# A nanobody against an archaeal vWA domain

Our target is a vWA domain-containing protein from Vulcanisaeta.

Target sequence: MLTRSRSNSKHVICVTDGRTVNSSMCIKEAVKLRRSGTTISTIAIGENSDDELLMRLSKIGGGLFIKISSIHDLGKALIMDKLHSI

Starting nanobody, numbered sequentially along its chain: QVQLVESGGGLVQAGGSLRLSCAASGRTSSIKTYGWFRQAPGKERESVAAILWSSGLTHYADSVKGRFTISRDNSKNTVYLQMNSLKPEDTAVYYCAASRIYVFGNTSPMDYWGQGTQVTVSS

Every structure and outcome here is a computer prediction, with nothing measured.

## Step 1: Trp57, Arg102, Tyr104, Leu109

We begin with tryptophan in place of Leu57 in the binder's CDR2 loop, plus arginine, tyrosine and leucine in place of Tyr102, Phe104 and Pro109 in CDR3. The variant ranks lower than the start.

Originally, Leu57 and Phe104 lie against target Met55, Tyr102 against Lys67, and Pro109 against Met80 and His84. Arginine may repel that lysine, but the new pose is too uncertain to tell.

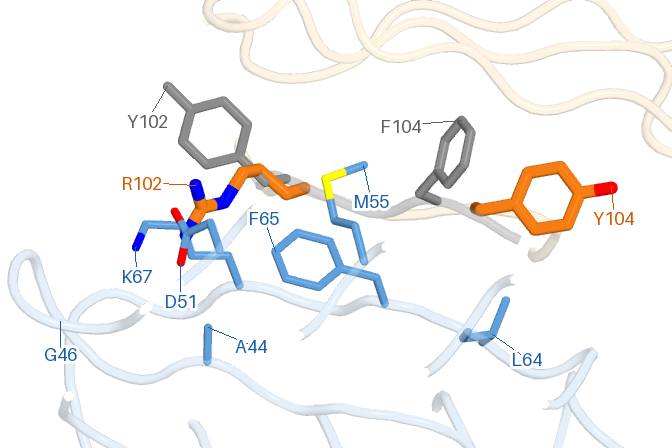
Arginine and tyrosine in place of Tyr102 and Phe104, overlaid on the earlier pose near target Met55, Phe65 and Lys67, with old side chains gray, new ones orange and target residues blue. These views use one predicted model apiece and draw its polar contacts as dashes; a bond that most other predictions lack is treated as absent in the text.

## Step 2: Val57, Tyr104, Ser106

Now take valine, tyrosine and serine in place of Leu57, Phe104 and Asn106. This underperforms the start in silico.

No reliable pose emerges. Asn106 has no steady partner to lose, so perhaps the cost lies around target Met55, which both other positions originally touch.

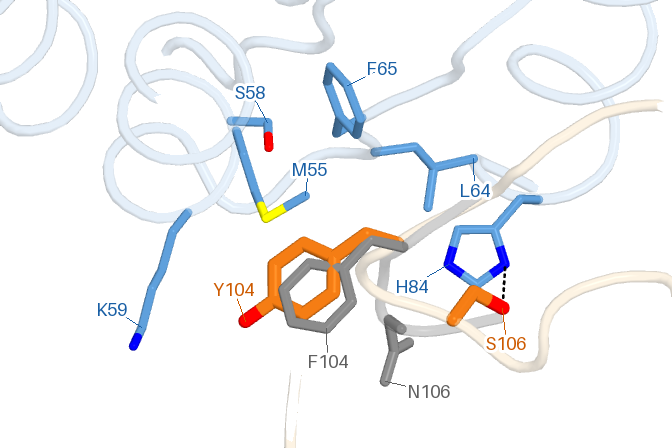
Tyrosine and serine in place of Phe104 and Asn106, with target Met55, Phe65 and His84.

## Step 3: Asn52, Gly57, Val107

With asparagine, glycine and valine in place of Leu52, Leu57 and Thr107, we expect a weaker binder than the start.

We remove both CDR2 leucines covering target Met55, and the hydroxyl that bonds to the backbone of target His84. Either loss could matter, though the variant's placement is unresolved.

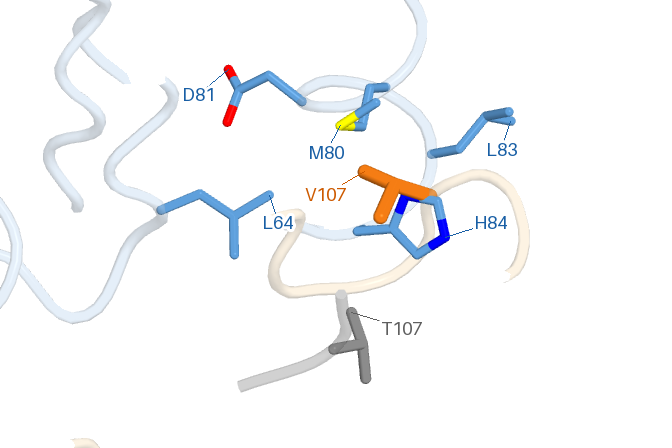
Valine in place of Thr107, overlaid on the earlier pose near target Met80 and His84.

## Step 4: Glu32, Trp100, Val101

Next comes glutamate in place of Lys32 in CDR1, with tryptophan and valine in place of Arg100 and Ile101 in CDR3. This ranks far higher and becomes the running best.

Neither Lys32 nor Arg100 makes steady contact. Now Glu32 meets target Lys67, Ile68 and Ser69, while Trp100 spreads across Ile68, Asp73, Lys76 and Met80. Val101 reaches target Ile68, whereas isoleucine rests on Met80.

The pose shifts too: binder Ser54 gains a hydrogen bond to the backbone of target Gly46, and Thr107 loses its bond to His84. Plausibly, the broad ring buries hydrophobic surface, and shedding positive charge suits the target's lysines. We cannot divide the credit.

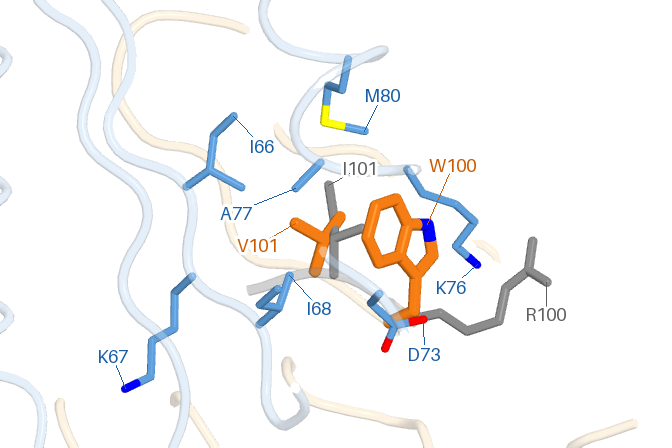
Tryptophan and valine in place of Arg100 and Ile101 near target Ile68, Lys76 and Met80, with the old binder overlaid on the new pose.

## Step 5: Arg57

What about arginine in place of Leu57? It underperforms the running best in silico.

Leucine rests on target Asp51, while arginine forms a salt bridge with Glu52. Meanwhile, binder Ser54 and Ser55 lose their hydrogen bonds to target Gly46 and Asp51. The new ion pair apparently fails to repay that disturbance.

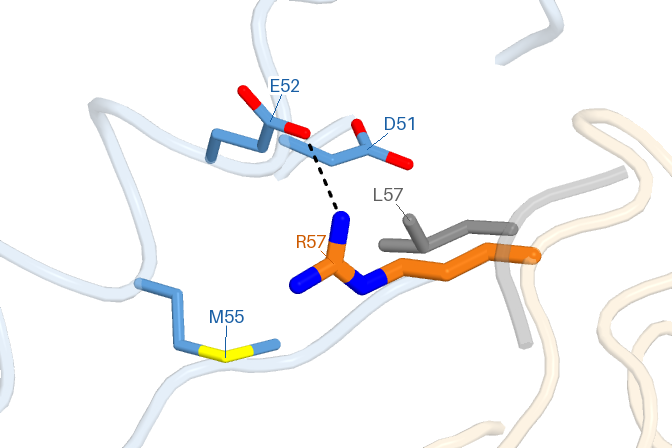
Arginine in place of Leu57, with target Asp51, Glu52 and Met55.

## Step 6: Ser33, Thr54, Met57, Tyr104

Consider serine, threonine, methionine and tyrosine in place of Thr33, Ser54, Leu57 and Phe104. Together they outperform the running best in silico, and all four carry forward.

Thr54 adds target Ser69 to its neighbours Gly46 and Glu47. Flexible Met57 extends from target Asp51 to Glu52. Tyr104 keeps phenylalanine's partners, and position 33 still has no steady contact. Broader CDR2 packing may explain the gain, though no mutation is isolated. Notice that Tyr104 also appears in two losing combinations.

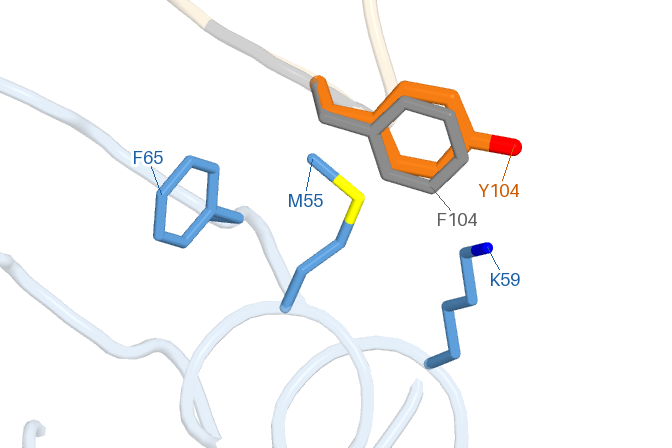
Tyrosine in place of Phe104, with target Met55, Lys59 and Phe65.

## Step 7: Asp102, Thr106, Val109

Within CDR3, aspartate, threonine and valine in place of Tyr102, Asn106 and Pro109 rank far lower.

Beforehand, Tyr102 leans on target Phe65, Asn106 hydrogen-bonds to His84, and Pro109 grazes Met80. Trading a ring for a short acid could undo that packing, but we have no trustworthy pose to check.

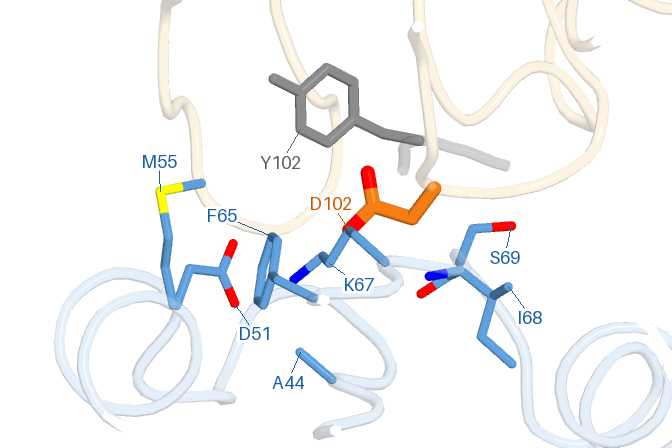
Aspartate in place of Tyr102, overlaid on the earlier pose near target Phe65 and Lys67.

## Step 8: Arg100, Ala101, Leu104, Asn105

Here we have arginine, alanine, leucine and asparagine in place of Trp100, Val101, Tyr104 and Gly105. This is expected to be a much weaker binder.

The complex is left uncertain. We lose two rings, one on target Ile68 and Met80, another on Met55 and Phe65, so both hydrophobic patches probably suffer.

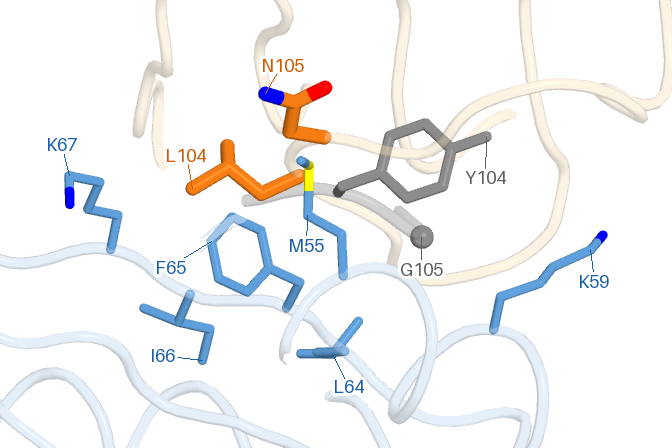
Leucine and asparagine in place of Tyr104 and Gly105, with target Met55, Leu64 and Phe65.

## Step 9: Tyr54, Trp101, Trp104, Gln106

Put tyrosine in place of Thr54, tryptophan in place of both Val101 and Tyr104, and glutamine in place of Asn106, and the design ranks far lower.

All four positions already touch the target, including Val101 at Ile68 and Met80, and all four grow. Crowding is a reasonable guess, without a dependable pose to confirm it.

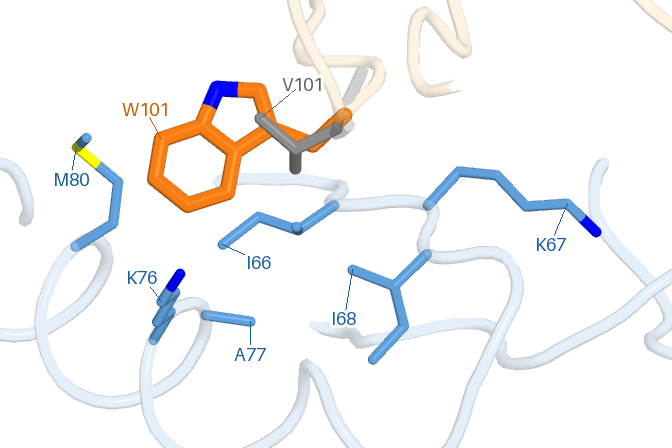
Tryptophan in place of Val101, with target Ile68 and Met80.

## Step 10: Lys32, Arg100, Asn101

Lysine, arginine and asparagine in place of Glu32, Trp100 and Val101 underperform heavily in silico.

Two positive charges return to positions facing target Lys67 and Lys76, and a polar amide replaces valine against Ile68 and Met80. Repulsion and lost packing seem likely, although no clear arrangement is predicted.

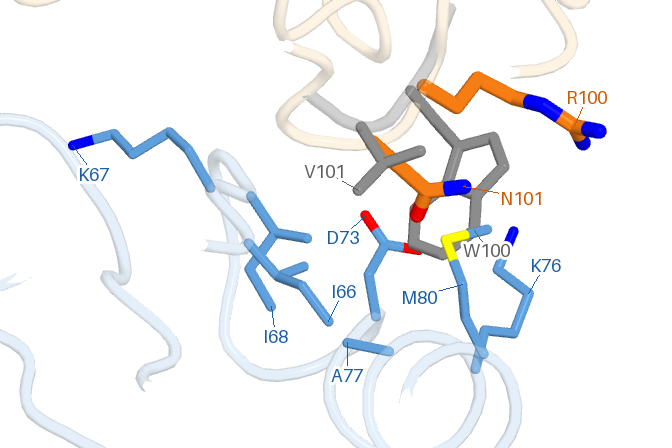
Arginine and asparagine in place of Trp100 and Val101, overlaid on the earlier pose near target Ile68, Lys76 and Met80.

## Step 11: Ala29, Ser102, Arg104, His106

Now try alanine, serine, arginine and histidine in place of Ser29, Tyr102, Tyr104 and Asn106. We expect a much weaker binder.

Ser29 only brushes target Ser69, but both tyrosines lie on Phe65 while their backbones pair with the target's strand. Their rings may support that pairing; this variant cannot be placed reliably.

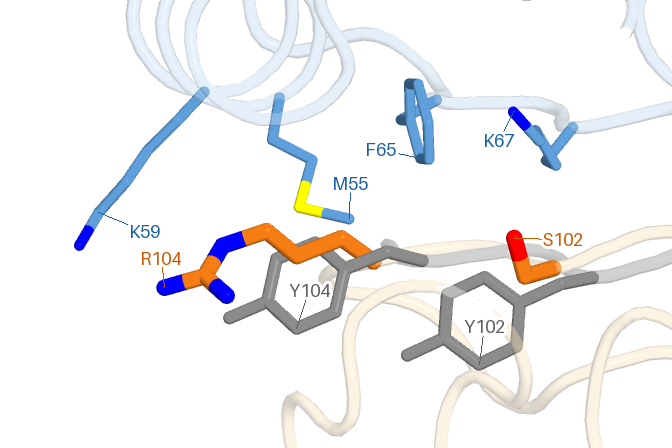
Arginine and serine in place of Tyr104 and Tyr102, with target Met55, Phe65 and Lys67.

## Step 12: Leu29

Leucine in place of Ser29, in CDR1, ranks about the same, so serine stays.

Either residue just skims target Ser69, suggesting leucine has little to bury here. Binder Val101 loses contact with target Met80, at no evident cost.

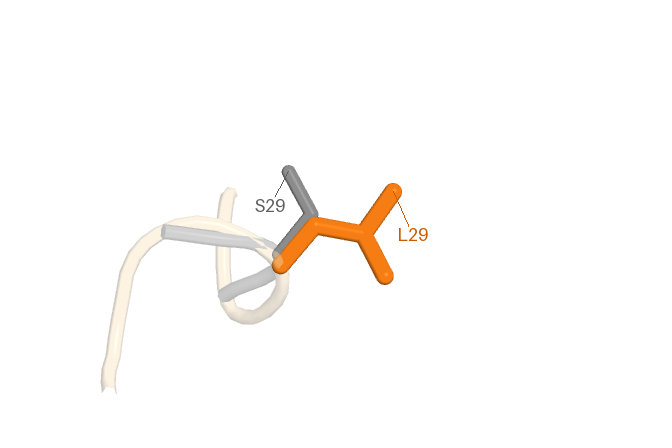
Leucine in place of Ser29, with no target residue near enough to draw.

## Step 13: Met29, Arg104, Gly106, Arg109

With methionine, arginine, glycine and arginine in place of Ser29, Tyr104, Asn106 and Pro109, the design ranks lower.

Met29 stays peripheral. Arg104 keeps tyrosine's partners and adds hydrogen bonds to target Ser58 and the Gly63 backbone. However, position 106 gives up target His84, and positions 101 and 109 lose Met80. Those losses may outweigh the new bonds.

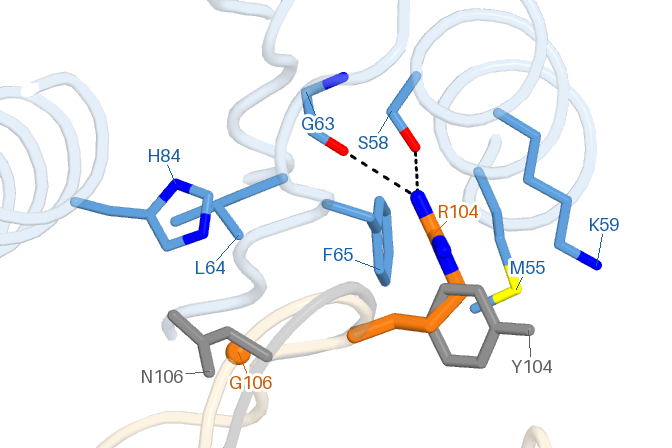
Arginine and glycine in place of Tyr104 and Asn106, with target Ser58, Gly63, Phe65 and His84.

## Step 14: Arg53

Arginine in place of Trp53, in CDR2, is expected to make a stronger binder, and this becomes the running best.

Tryptophan has no steady partner, arginine merely grazes target Ser69, and binder Leu52 loses contact with target Phe65. The contacts don't explain this gain.

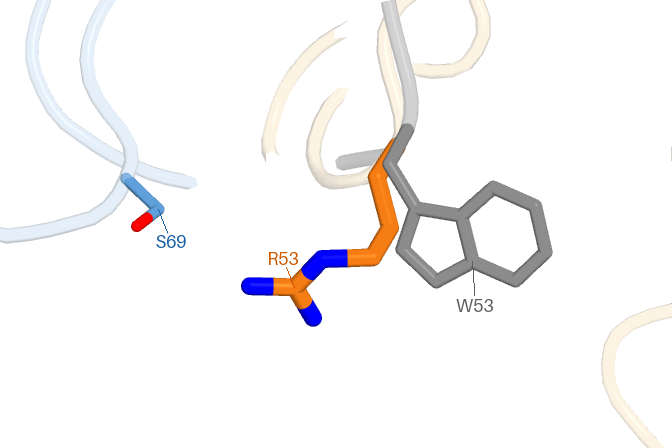
Arginine in place of Trp53, with target Ser69.

## Step 15: Lys52, Arg54, Lys101, Ile102

Take lysine in place of both Leu52 and Val101, arginine in place of Thr54, and isoleucine in place of Tyr102. The result ranks far lower.

Position 52 lets go of target Lys67, 101 of Ile68, and 102 of Phe65, though its backbone bond survives. Arg54 gains a salt bridge with target Glu47 but sits near positive Lys67. Lost packing and repulsion plausibly dominate.

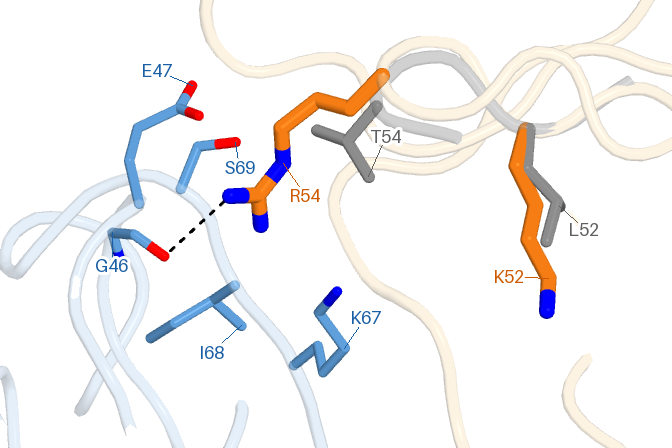
Arginine and lysine in place of Thr54 and Leu52 near target Glu47 and Lys67, with the old binder overlaid on the new pose.

## Step 16: Ala32, Ile101, Lys102, Ser103

Alanine, isoleucine, lysine and serine in place of Glu32, Val101, Tyr102 and Val103 underperform by a wide margin in silico.

Near target Lys67, we remove an acid and add a base, and the valine against target Leu64 becomes polar. Either could hurt, but the pose is too doubtful to say.

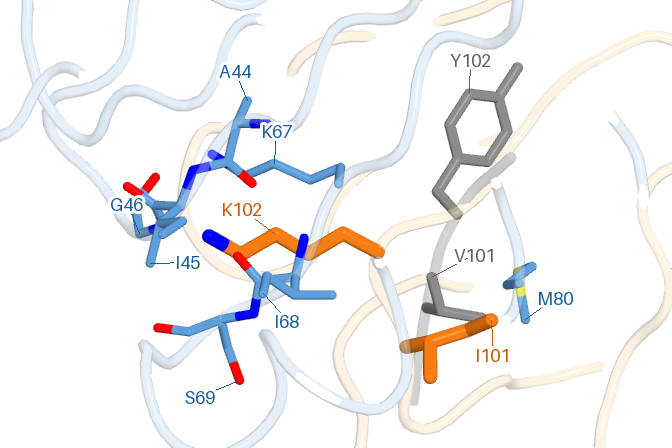
Isoleucine and lysine in place of Val101 and Tyr102, overlaid on the earlier pose near target Lys67, Ile68 and Met80.

## Step 17: Phe100

And phenylalanine in place of Trp100? It ranks far lower.

Tryptophan spans target Ile68, Asp73, Lys76 and Met80, whereas phenylalanine scarcely reaches Lys67 and Lys76. New contacts from binder Arg53, Val101 and Tyr102 don't compensate. This lone mutation suggests that the site needs the reach of tryptophan's double ring.

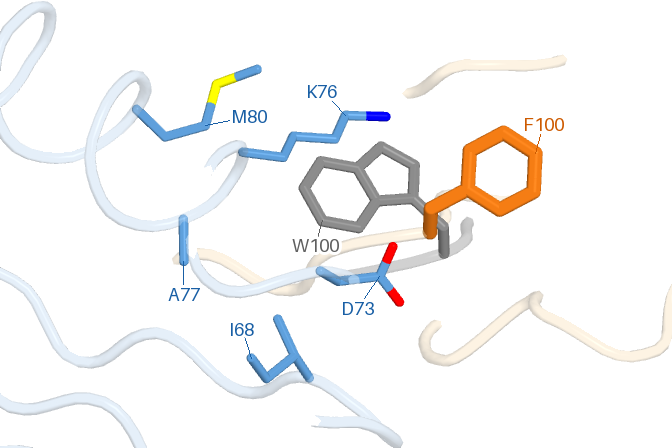
Phenylalanine in place of Trp100, with target Ile68, Asp73, Lys76 and Met80.

## What this target wants

The overall best comes from step 14, carries the mutations of steps 4 and 6 as well, and ranks far higher than the start.

Its sequence: QVQLVESGGGLVQAGGSLRLSCAASGRTSSIESYGWFRQAPGKERESVAAILRTSGMTHYADSVKGRFTISRDNSKNTVYLQMNSLKPEDTAVYYCAASWVYVYGNTSPMDYWGQGTQVTVSS

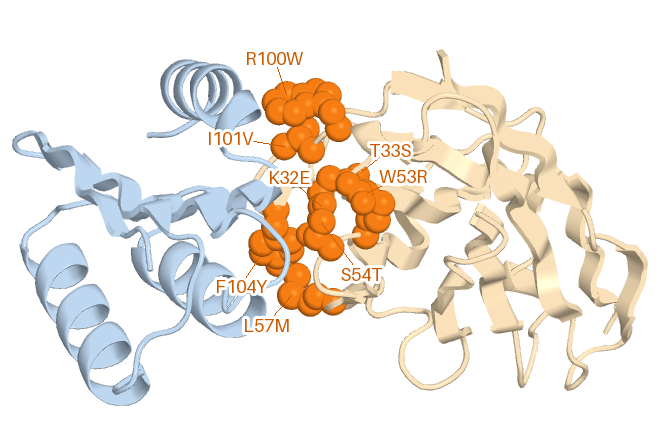
The whole final complex, with the target pale blue, the binder pale orange and side chains that differ from the start as orange spheres.

The predictions favor an interface carried by CDR3. The clearest preference is tryptophan at 100, with compact, hydrophobic Val101 beside it over target Ile68 and Met80. Tyr102 and Tyr104 bond backbone to backbone with target Lys67 and Phe65 and pack against the latter, while Val103 covers Leu64.

Around that core, they favor Glu32 near target Lys67, and uncharged CDR2 contacts: Leu52 on target Lys67, Thr54 and Ser55 bonding to Gly46 and Asp51, and Met57 along the helix. Most of these preferences rest on grouped mutations. Arg53 helps by itself, for unclear reasons.

They disfavor shrinking Trp100 or putting arginine at 57, along with combinations that strip the CDR3 rings, enlarge several packed residues or bring positive charge toward target Lys67. In these models, a new salt bridge is a poor trade for established packing and hydrogen bonds.